Student: The target is alpha-ribazole phosphatase from Gammaproteobacteria.

Target sequence: MPAHTTTTVDLIRHGEPVGGRRYRGQLDDPLSEKGWRQMREAVGDHSPWNAIVSSPLQRCAAFAEELAARHGLPLHFDARLMEIGFGAWEGRTAEELLAEDPQRLADFWRDPLHHTPPGAETLPAFRDRVTAGWNELLERHTGQHVLVVGHAGMMRMIIREVLAMPLDKMFRLQVGNAAITRIRVDGCGAEALPQLVFHDGRL

Starting nanobody sequence: QWQLVESGGGLVQAGGSLRLSCTASGFLSDLLYVGWYRQTAGNEREWVAFIQSSGKTRYADSVKGRFTISRDNAKNTVYLQMNSLKPEDTAVYYCAATDRKYYYQSWGQGTPVTVSS

In silico complex, binder last:
């Protein structure tokens, strides 16, 4: 088993979407003009990557497509990297949800494992699909440097997996718009050694 | 889990058209995402187009305006209409899909397309 194989993954959260703060989940809003500026500023003229993998939601996909075209990079979409589904909360503001049921929003943030919003994806289901996509990405891109364009929840889940955090603690991680996280994985398969190199850092 | 069968590939002259089909083993309404990729010998698989359960479509710049992805839920089939074909479009074309419930990802076996100059 080669101990010298190193896979590097940069995770970037999409910029601010149109429509202000909402529980979006899989609601497919585009990036705002500010969101585009955030993404372009975060990346600058850096291009250390061999490939780009993106959520197919347009707030991720649009930037991924622009960046791939600019640098001639392979681009793949993986729906397993879409944001957590928020079901009935999708498109709603915190204000609207509080008006309906003040306790429900508080319960979710305090204990998201046991307070799944109506029709939303459970944390275990979200974990299972994101970690499957993460593991396949590592296998497919062994020895490469890959950019993943994704979402706050999905990035929290990947970081949680790397750090072996309990599932119910993943929201301790703050992930701002266009925030970048670098993970390095030495080796492959069962003996892989993942490390968080930086969170909310610069390329 | 899901079986995807591509068909419609073949040999065509430059400037011609082909329609590829991807037939799923279950209902398309159970899929979040169906995408087309293509691969030439010695190169990585490249994304061509996708269609989401919402009906939203997206195309790679190299095919935009020439290719159209669509679906027929009654036939459980996703189509890739390829017009104004160029020799550079020569590749094996793969269909990929992700199911809604478990997010399992499935790939077809591929259908070859050759565009002669």
């Amino acid at each position: 088993m080669p101990a010298h194989t190193t896979t590097t993954v940069d995770l970037i959260r999409h910029g601010e979407p149109v429509g202000g703060r909402r529980y979006r989940g899989q609601l497919d809003d585009p990036l705002s003009e500010k969101g585009w500026r955030q993404m372009r500023e975060a990346v600058g003229d850096h291009s250390p990557w061999n490939a780009i993998v993106s959520s197919p939601l347009q707030r991720c996909a649009a930037f991924a497509e622009e960046l791939a075209a600019r640098h001639g990079l392979p681009l793949h979409f993986d729906a397993r990297l879409m944001e957590i589904g928020f079901g009935a909360w999708e498109g709603r503001t915190a204000e609207e949800l509080l008006a309906e049921d003040p306790q429900r929003l508080a319960d979710f943030w305090r204990d998201p494992l046991h307070h799944t919003p109506p029709g939303a994806e459970t944390l275990p289901a979200f974990r299972d699909r994101v970690t499957a996509g993460w593991n396949e990405l590592l296998e497919r891109h062994t020895g490469q440097h890959v950019l993943v364009v994704g979402h706050a929840g999905m990035m929290r889940m990947i970081i949680r997996e790397v750090l072996a955090m309990p599932l119910d603690k993943m929201f301790r991680l703050q992930v701002g718009n266009a925030a970048i996280t670098r993970i390095r994985v030495d080796g492959c398969g069962a003996e892989a050694l993942p490390q968080l190199v930086f969170h909310d850092g610069r390329l | 889990q899901w079986q995807l069968v591509e068909s419609g590939g073949g040999l065509v002259q430059a400037g011609g058209s082909l329609r590829l089909s991807c037939t799923a083993s279950g209902f398309l309404s159970d899929l979040l995402y169906v995408g087309w990729y293509r691969q030439t010998a010695g190169n990585e698989r490249e994304w061509v187009a996708f269609i989401q359960s919402s009906g939203k479509t997206r195309y790679a710049d190299s095919v935009k305006g020439r290719f159209t992805i669509s679906r027929d839920n009654a036939k459980n089939t996703v189509y890739l209409q390829m017009n104004s074909l160029k020799p550079e479009d020569t590749a094996v074309y793969y269909c990929a899909a992700t199911d809604r419930k478990y997010y399992y990802q499935s790939w077809g076996q591929g259908t070859p397309v050759t565009v002669s100059s």

Tutor: Every structure and outcome here is a computed prediction, not an experimental measurement.

Student: Compare the binder's Y104T mutant with the starting design. Which is predicted to bind more tightly?

Tutor: Neither; they look equivalent. At this CDR3 position, neither tyrosine nor threonine keeps up a contact with the target, which may be why. The starting design remains the current lead.

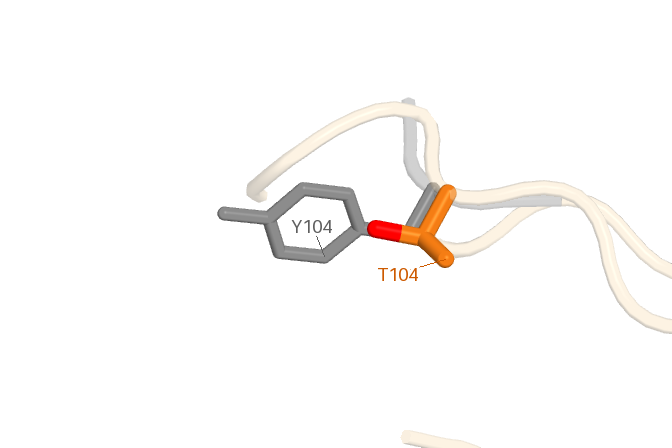
Y104T, with no target residue near enough to draw; close-ups show old side chains in gray, new ones in orange and target residues in blue. Throughout, dashed lines are the polar contacts of just the one model drawn; the discussion ignores those that don't recur across predictions.

Student: Is the nanobody a worse binder after Y103M?

Tutor: Yes, it is predicted to bind far worse. This CDR3 tyrosine hydrogen-bonds to the target's Q26 and rests against A79, R80 and R129. The mutant cannot be placed reliably, so its contacts are unknown, but losing both ring and hydroxyl is a plausible cause.

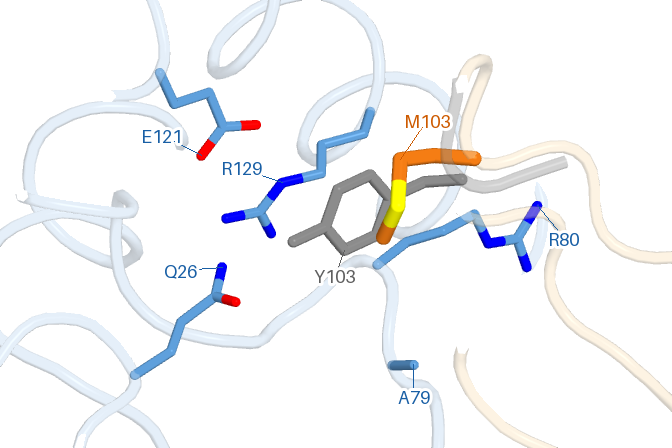
Y103M, with target residues Q26, A79, R80 and R129.

Student: Does Q105E undermine what the current lead does well?

Tutor: No, it builds on it, with better predicted binding. The CDR3 glutamine touches and hydrogen-bonds to the target's R80. Glutamate instead makes a hydrogen bond to target H76 and a salt bridge to R140, which seem to outweigh the nearby negative charge of E136.

Elsewhere, binder E44 gains contact with target P74, while binder R45 loses its backbone hydrogen bond to target H76, binder K64 its salt bridge to target E65, and binder Y103 its hydrogen bond to target Q26. Q105E is carried forward.

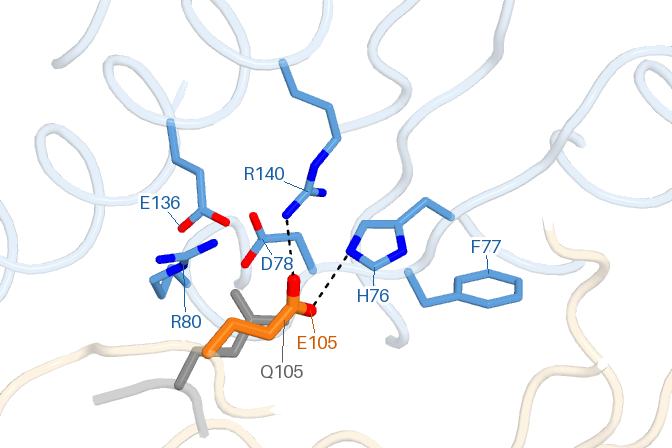
Q105E, with target residues H76, R80, E136 and R140.

Student: Tell me what R58F does to predicted affinity.

Tutor: It lowers it sharply. The binder's R58, in CDR2, lies against A61 and A62 on a target helix and forms a salt bridge with E65. The mutant has no dependable bound structure. Phenylalanine offers a surface for packing, but presumably cannot make up for the missing charge.

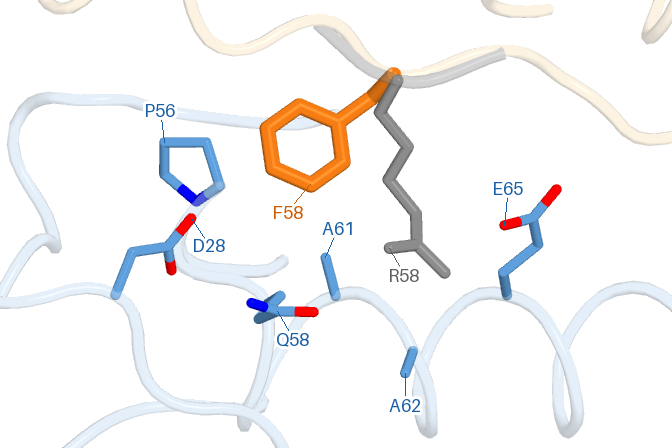
R58F overlaid on the current lead's pose, with target residues A61, A62 and E65.

Student: Would F50M count as an affinity-maturing replacement?

Tutor: No, it severely erodes predicted affinity. F50, in CDR2, sits against the target's P56 and F77, and with methionine the binding mode becomes uncertain. A flat ring probably fits proline and phenylalanine better than a flexible chain does.

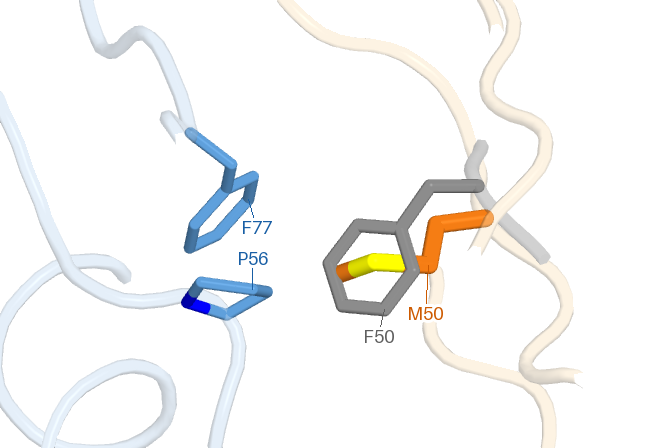
F50M, with target residues P56 and F77.

Student: Which should bind more tightly, the Q52E mutant or the current lead?

Tutor: The current lead, by a wide predicted margin. Q52, in CDR2, touches the target's P56 and hydrogen-bonds to its backbone. Proline's backbone can only accept a hydrogen bond, and charged glutamate cannot donate one. That is a likely explanation, though the mutant gives no trustworthy pose to check.

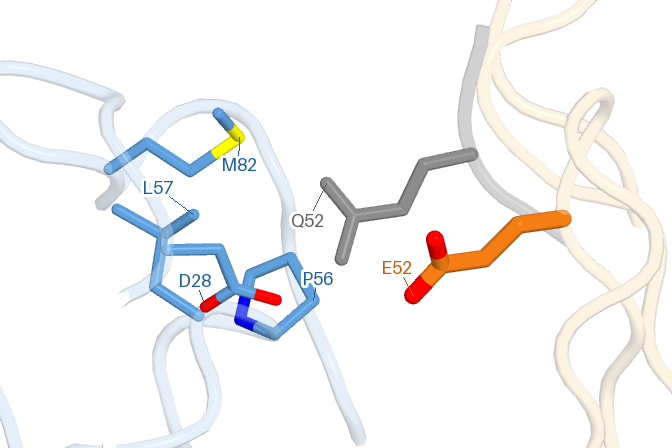
Q52E, with target residues D28, P56, L57 and M82.

Student: Does F50Y make a worse binder than the current lead?

Tutor: Yes, far worse in the prediction, with no clear placement on the target. Tyrosine keeps the ring that meets target P56 and F77, so being aromatic is not enough. Its hydroxyl may be too bulky or too polar for this patch.

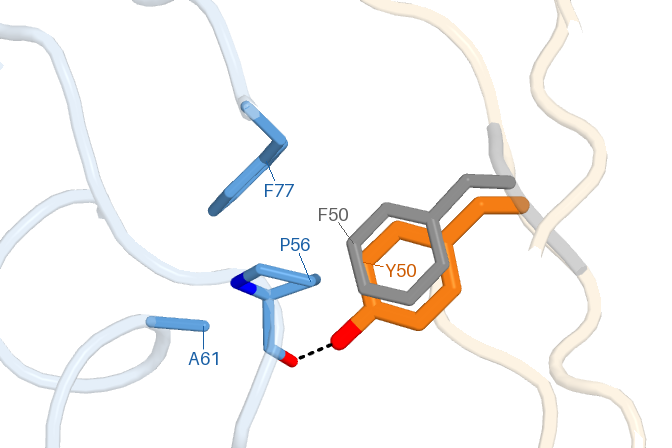
F50Y, with target residues P56, A61 and F77.

Student: Does R58S undermine the current lead?

Tutor: Yes, predicted binding falls steeply, and the new contacts are unresolved. Serine is short and neutral, so it likely gives up both the packing against the target's A61 and A62 and the charge pairing with E65.

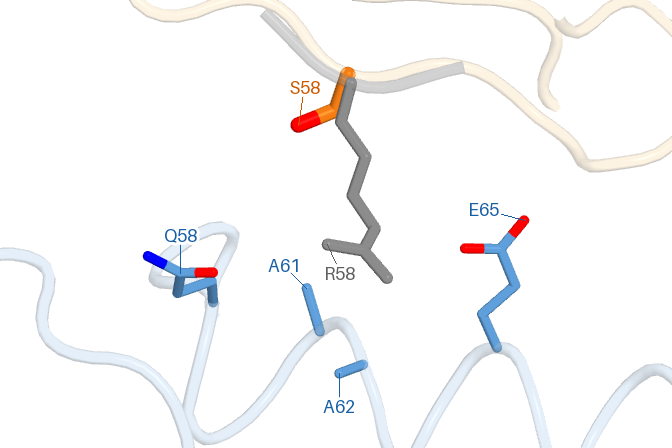
R58S overlaid on the current lead's pose, with target residues A61, A62 and E65.

Student: What does Y103E do to affinity?

Tutor: It greatly lowers the computed affinity. In the current lead, Y103 lies against the target's R80, D128 and R129, and its backbone hydrogen-bonds to R80. Glutamate might seem suited to those arginines, yet no convincing complex emerges. Since methionine also fares badly, the broad ring appears to matter.

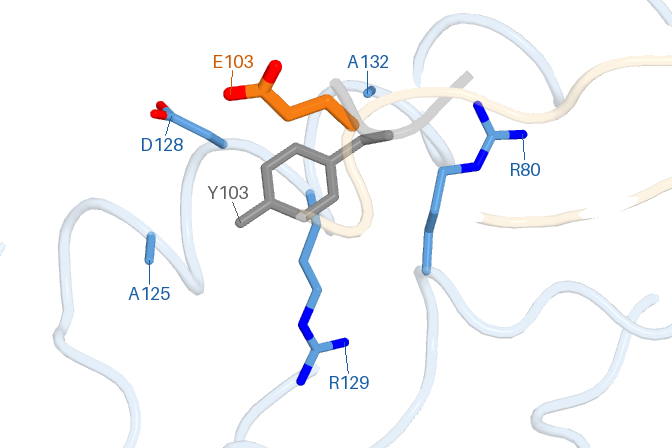
Y103E, with target residues R80, D128 and R129.

Student: Would R58Y mature affinity?

Tutor: No, predicted affinity drops heavily, and the mutant's position is uncertain. Tyrosine can donate a hydrogen bond, but that seems a poor substitute for arginine's salt bridge to target E65.

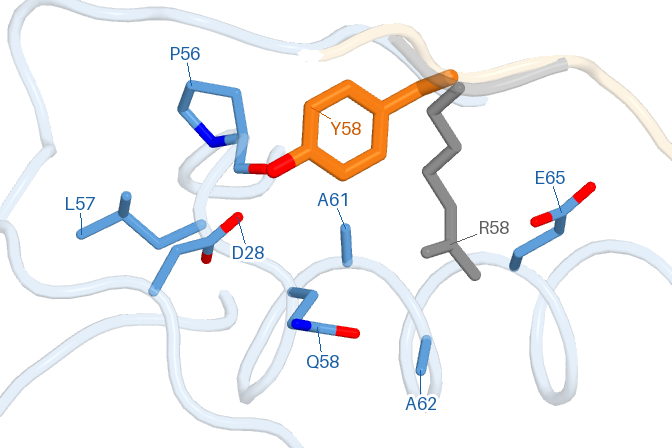
R58Y overlaid on the current lead's pose, with target residues A61, A62 and E65.

Student: Compare R58L with the current lead. Which is expected to bind more tightly?

Tutor: The current lead, by far. Leucine could in principle cover the target's A61 and A62, but the mutant has no reliable pose. Like the other replacements here, it lacks a positive charge for target E65.

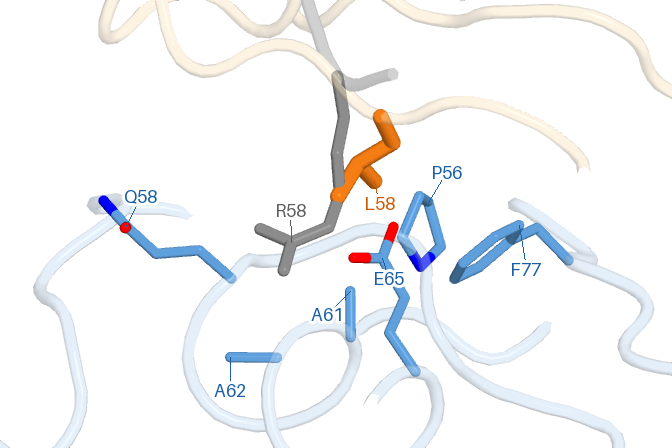
R58L, with target residues A61, A62 and E65.

Student: Is the binder worse after E105S?

Tutor: Yes, it is predicted to bind much worse, with no settled arrangement on the target. Serine cannot form the salt bridge to target R140 and may be too short to reach H76.

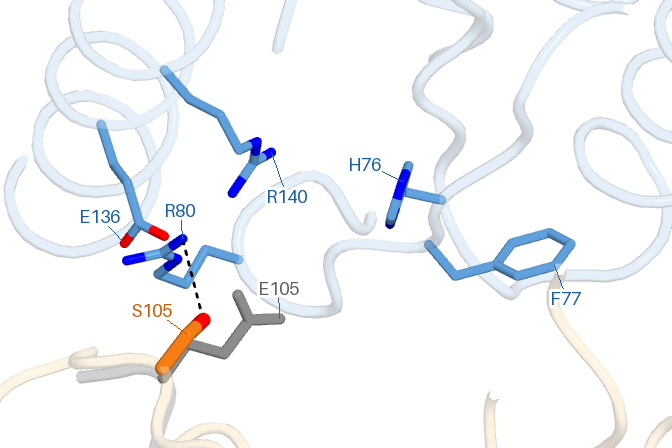
E105S, with target residues H76, E136 and R140.

Student: Does E105T undermine what the current lead does well?

Tutor: Yes, it badly weakens predicted binding, and its contacts cannot be assigned. Threonine is also short and neutral, so it probably forfeits the links to target H76 and R140. The original glutamine is neutral too but does give a defined interface, suggesting that length matters alongside charge.

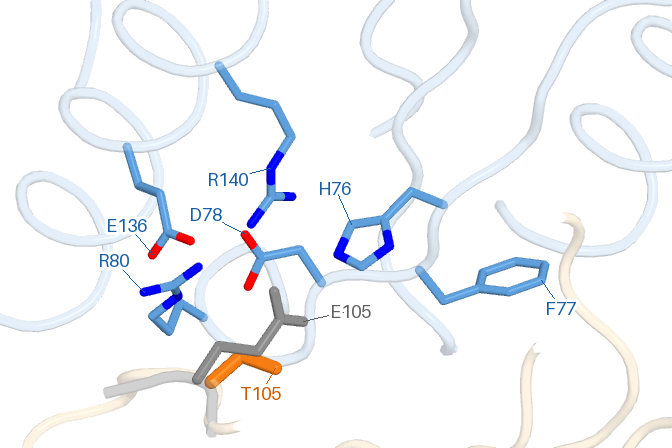
E105T overlaid on the current lead's pose, with target residues H76, E136 and R140.

Student: Tell me what Y33M does to affinity.

Tutor: It raises predicted affinity a great deal. The CDR1 tyrosine contacts the target's P56, F77 and A79; methionine keeps these and adds D78. A slimmer, flexible side chain may follow this largely nonpolar surface more closely. Y33M joins Q105E in the current lead.

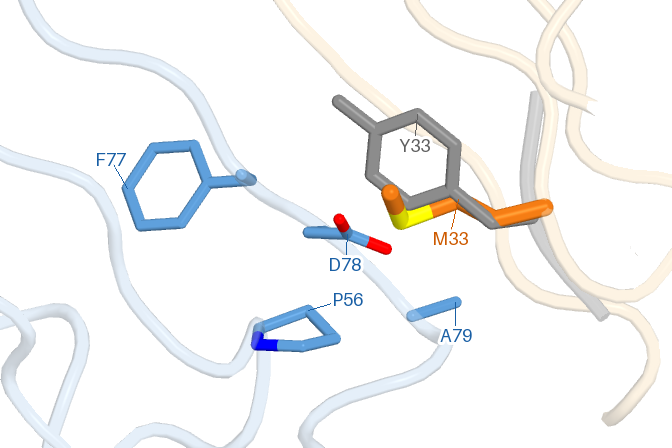
Y33M, with target residues P56, F77, D78 and A79.

Student: Would Y104T be affinity-maturing on this background?

Tutor: Yes, it improves predicted affinity. Tyrosine and threonine both only graze the target's R80, so the contacts do not explain the gain. The same replacement is neutral in the starting design, which suggests that its effect depends on the rest of the binder. The current lead now includes Y104T.

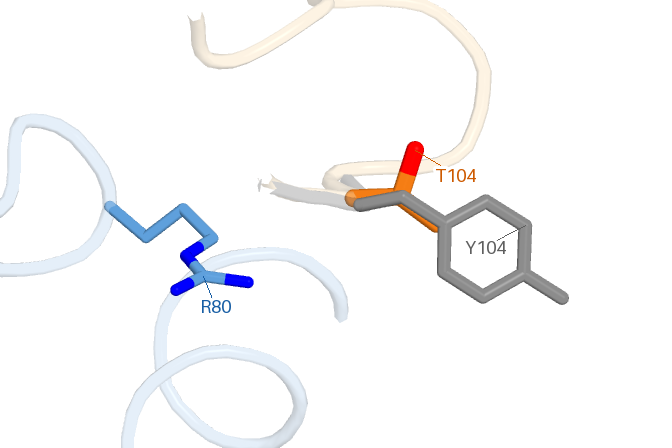
Y104T, with target residue R80.

Student: Which is predicted to bind more tightly, the K56R mutant or the current lead?

Tutor: Neither; they come out about level. The binder's K56, in CDR2, touches target D28 and forms a salt bridge with it. Arginine still touches D28 but trades the bridge for a hydrogen bond to the backbone of target Q26, perhaps an even exchange. Lysine stays.

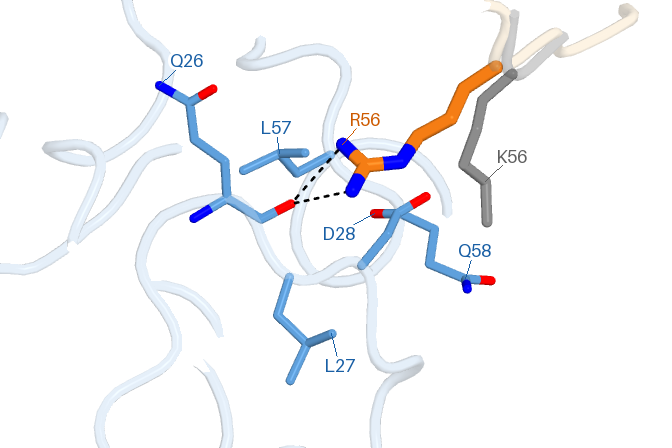
K56R, with target residues Q26 and D28.

Student: Is the nanobody a worse binder after F50L?

Tutor: Yes, its modelled binding is weaker. Leucine keeps the contact with target F77 but loses P56, so phenylalanine's ring seems better at spanning both.

Elsewhere, binder Q52 and K56 stop packing against target P56 and D28, respectively. Binder E44 gains a hydrogen bond to target Q144, binder W47 and Y103 pick up target L75 and A79, and binder D61 no longer sits near the like charge of target E65. These shifts apparently do not compensate, and F50 stays.

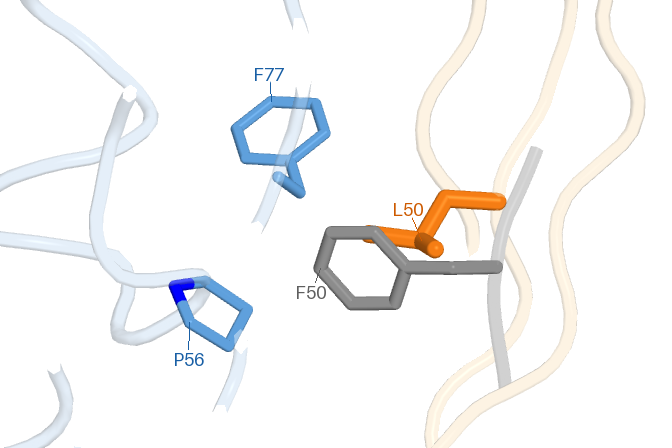
F50L, with target residues P56 and F77.

Student: Does R58Y undermine the current lead as it now stands?

Tutor: Yes, predicted binding is again far worse, with no credible pose. Y33M and Y104T do not appear to offset the loss of arginine's packing against target A61 and A62 and its salt bridge to E65.

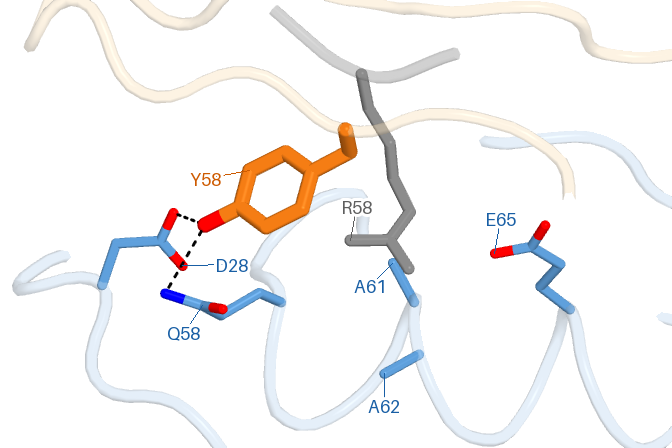
R58Y, with target residues A61, A62 and E65.

Student: Which design ranks best overall?

Tutor: The one carrying Y33M, Y104T and Q105E. It is predicted to bind far better than the start, and its interface is modelled with confidence.

Final sequence: QWQLVESGGGLVQAGGSLRLSCTASGFLSDLLMVGWYRQTAGNEREWVAFIQSSGKTRYADSVKGRFTISRDNAKNTVYLQMNSLKPEDTAVYYCAATDRKYYTESWGQGTPVTVSS

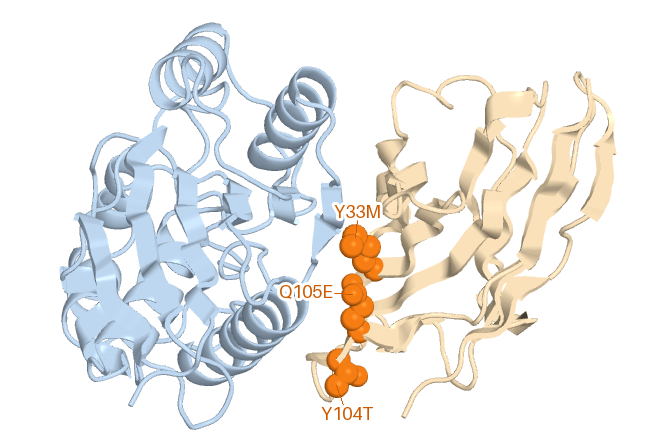
The final complex, with the target in pale blue, the binder in pale orange and the side chains changed by Y33M, Y104T and Q105E as orange spheres.

Student: What does this target want from a binder?

Tutor: The predictions favor closely fitted nonpolar side chains over the target's P56 and F77, with methionine at binder position 33 and phenylalanine at 50. They also favor long side chains of complementary charge: binder R58 for target E65, and binder E105 for target R140 and the neighboring H76. Binder Y103 suits the target's R80, D128 and R129, and binder Q52 suits target P56. The framework's Y37, W47 and W107 contact the target strand carrying H76 and F77, though no mutant tests them.

On the binder, position 56 accepts lysine or arginine, and threonine is favored at 104 once M33 and E105 are present. The predictions argue against neutral replacements at 58, short side chains at 105, glutamate at 52, methionine or glutamate at 103, and even seemingly conservative replacements of F50.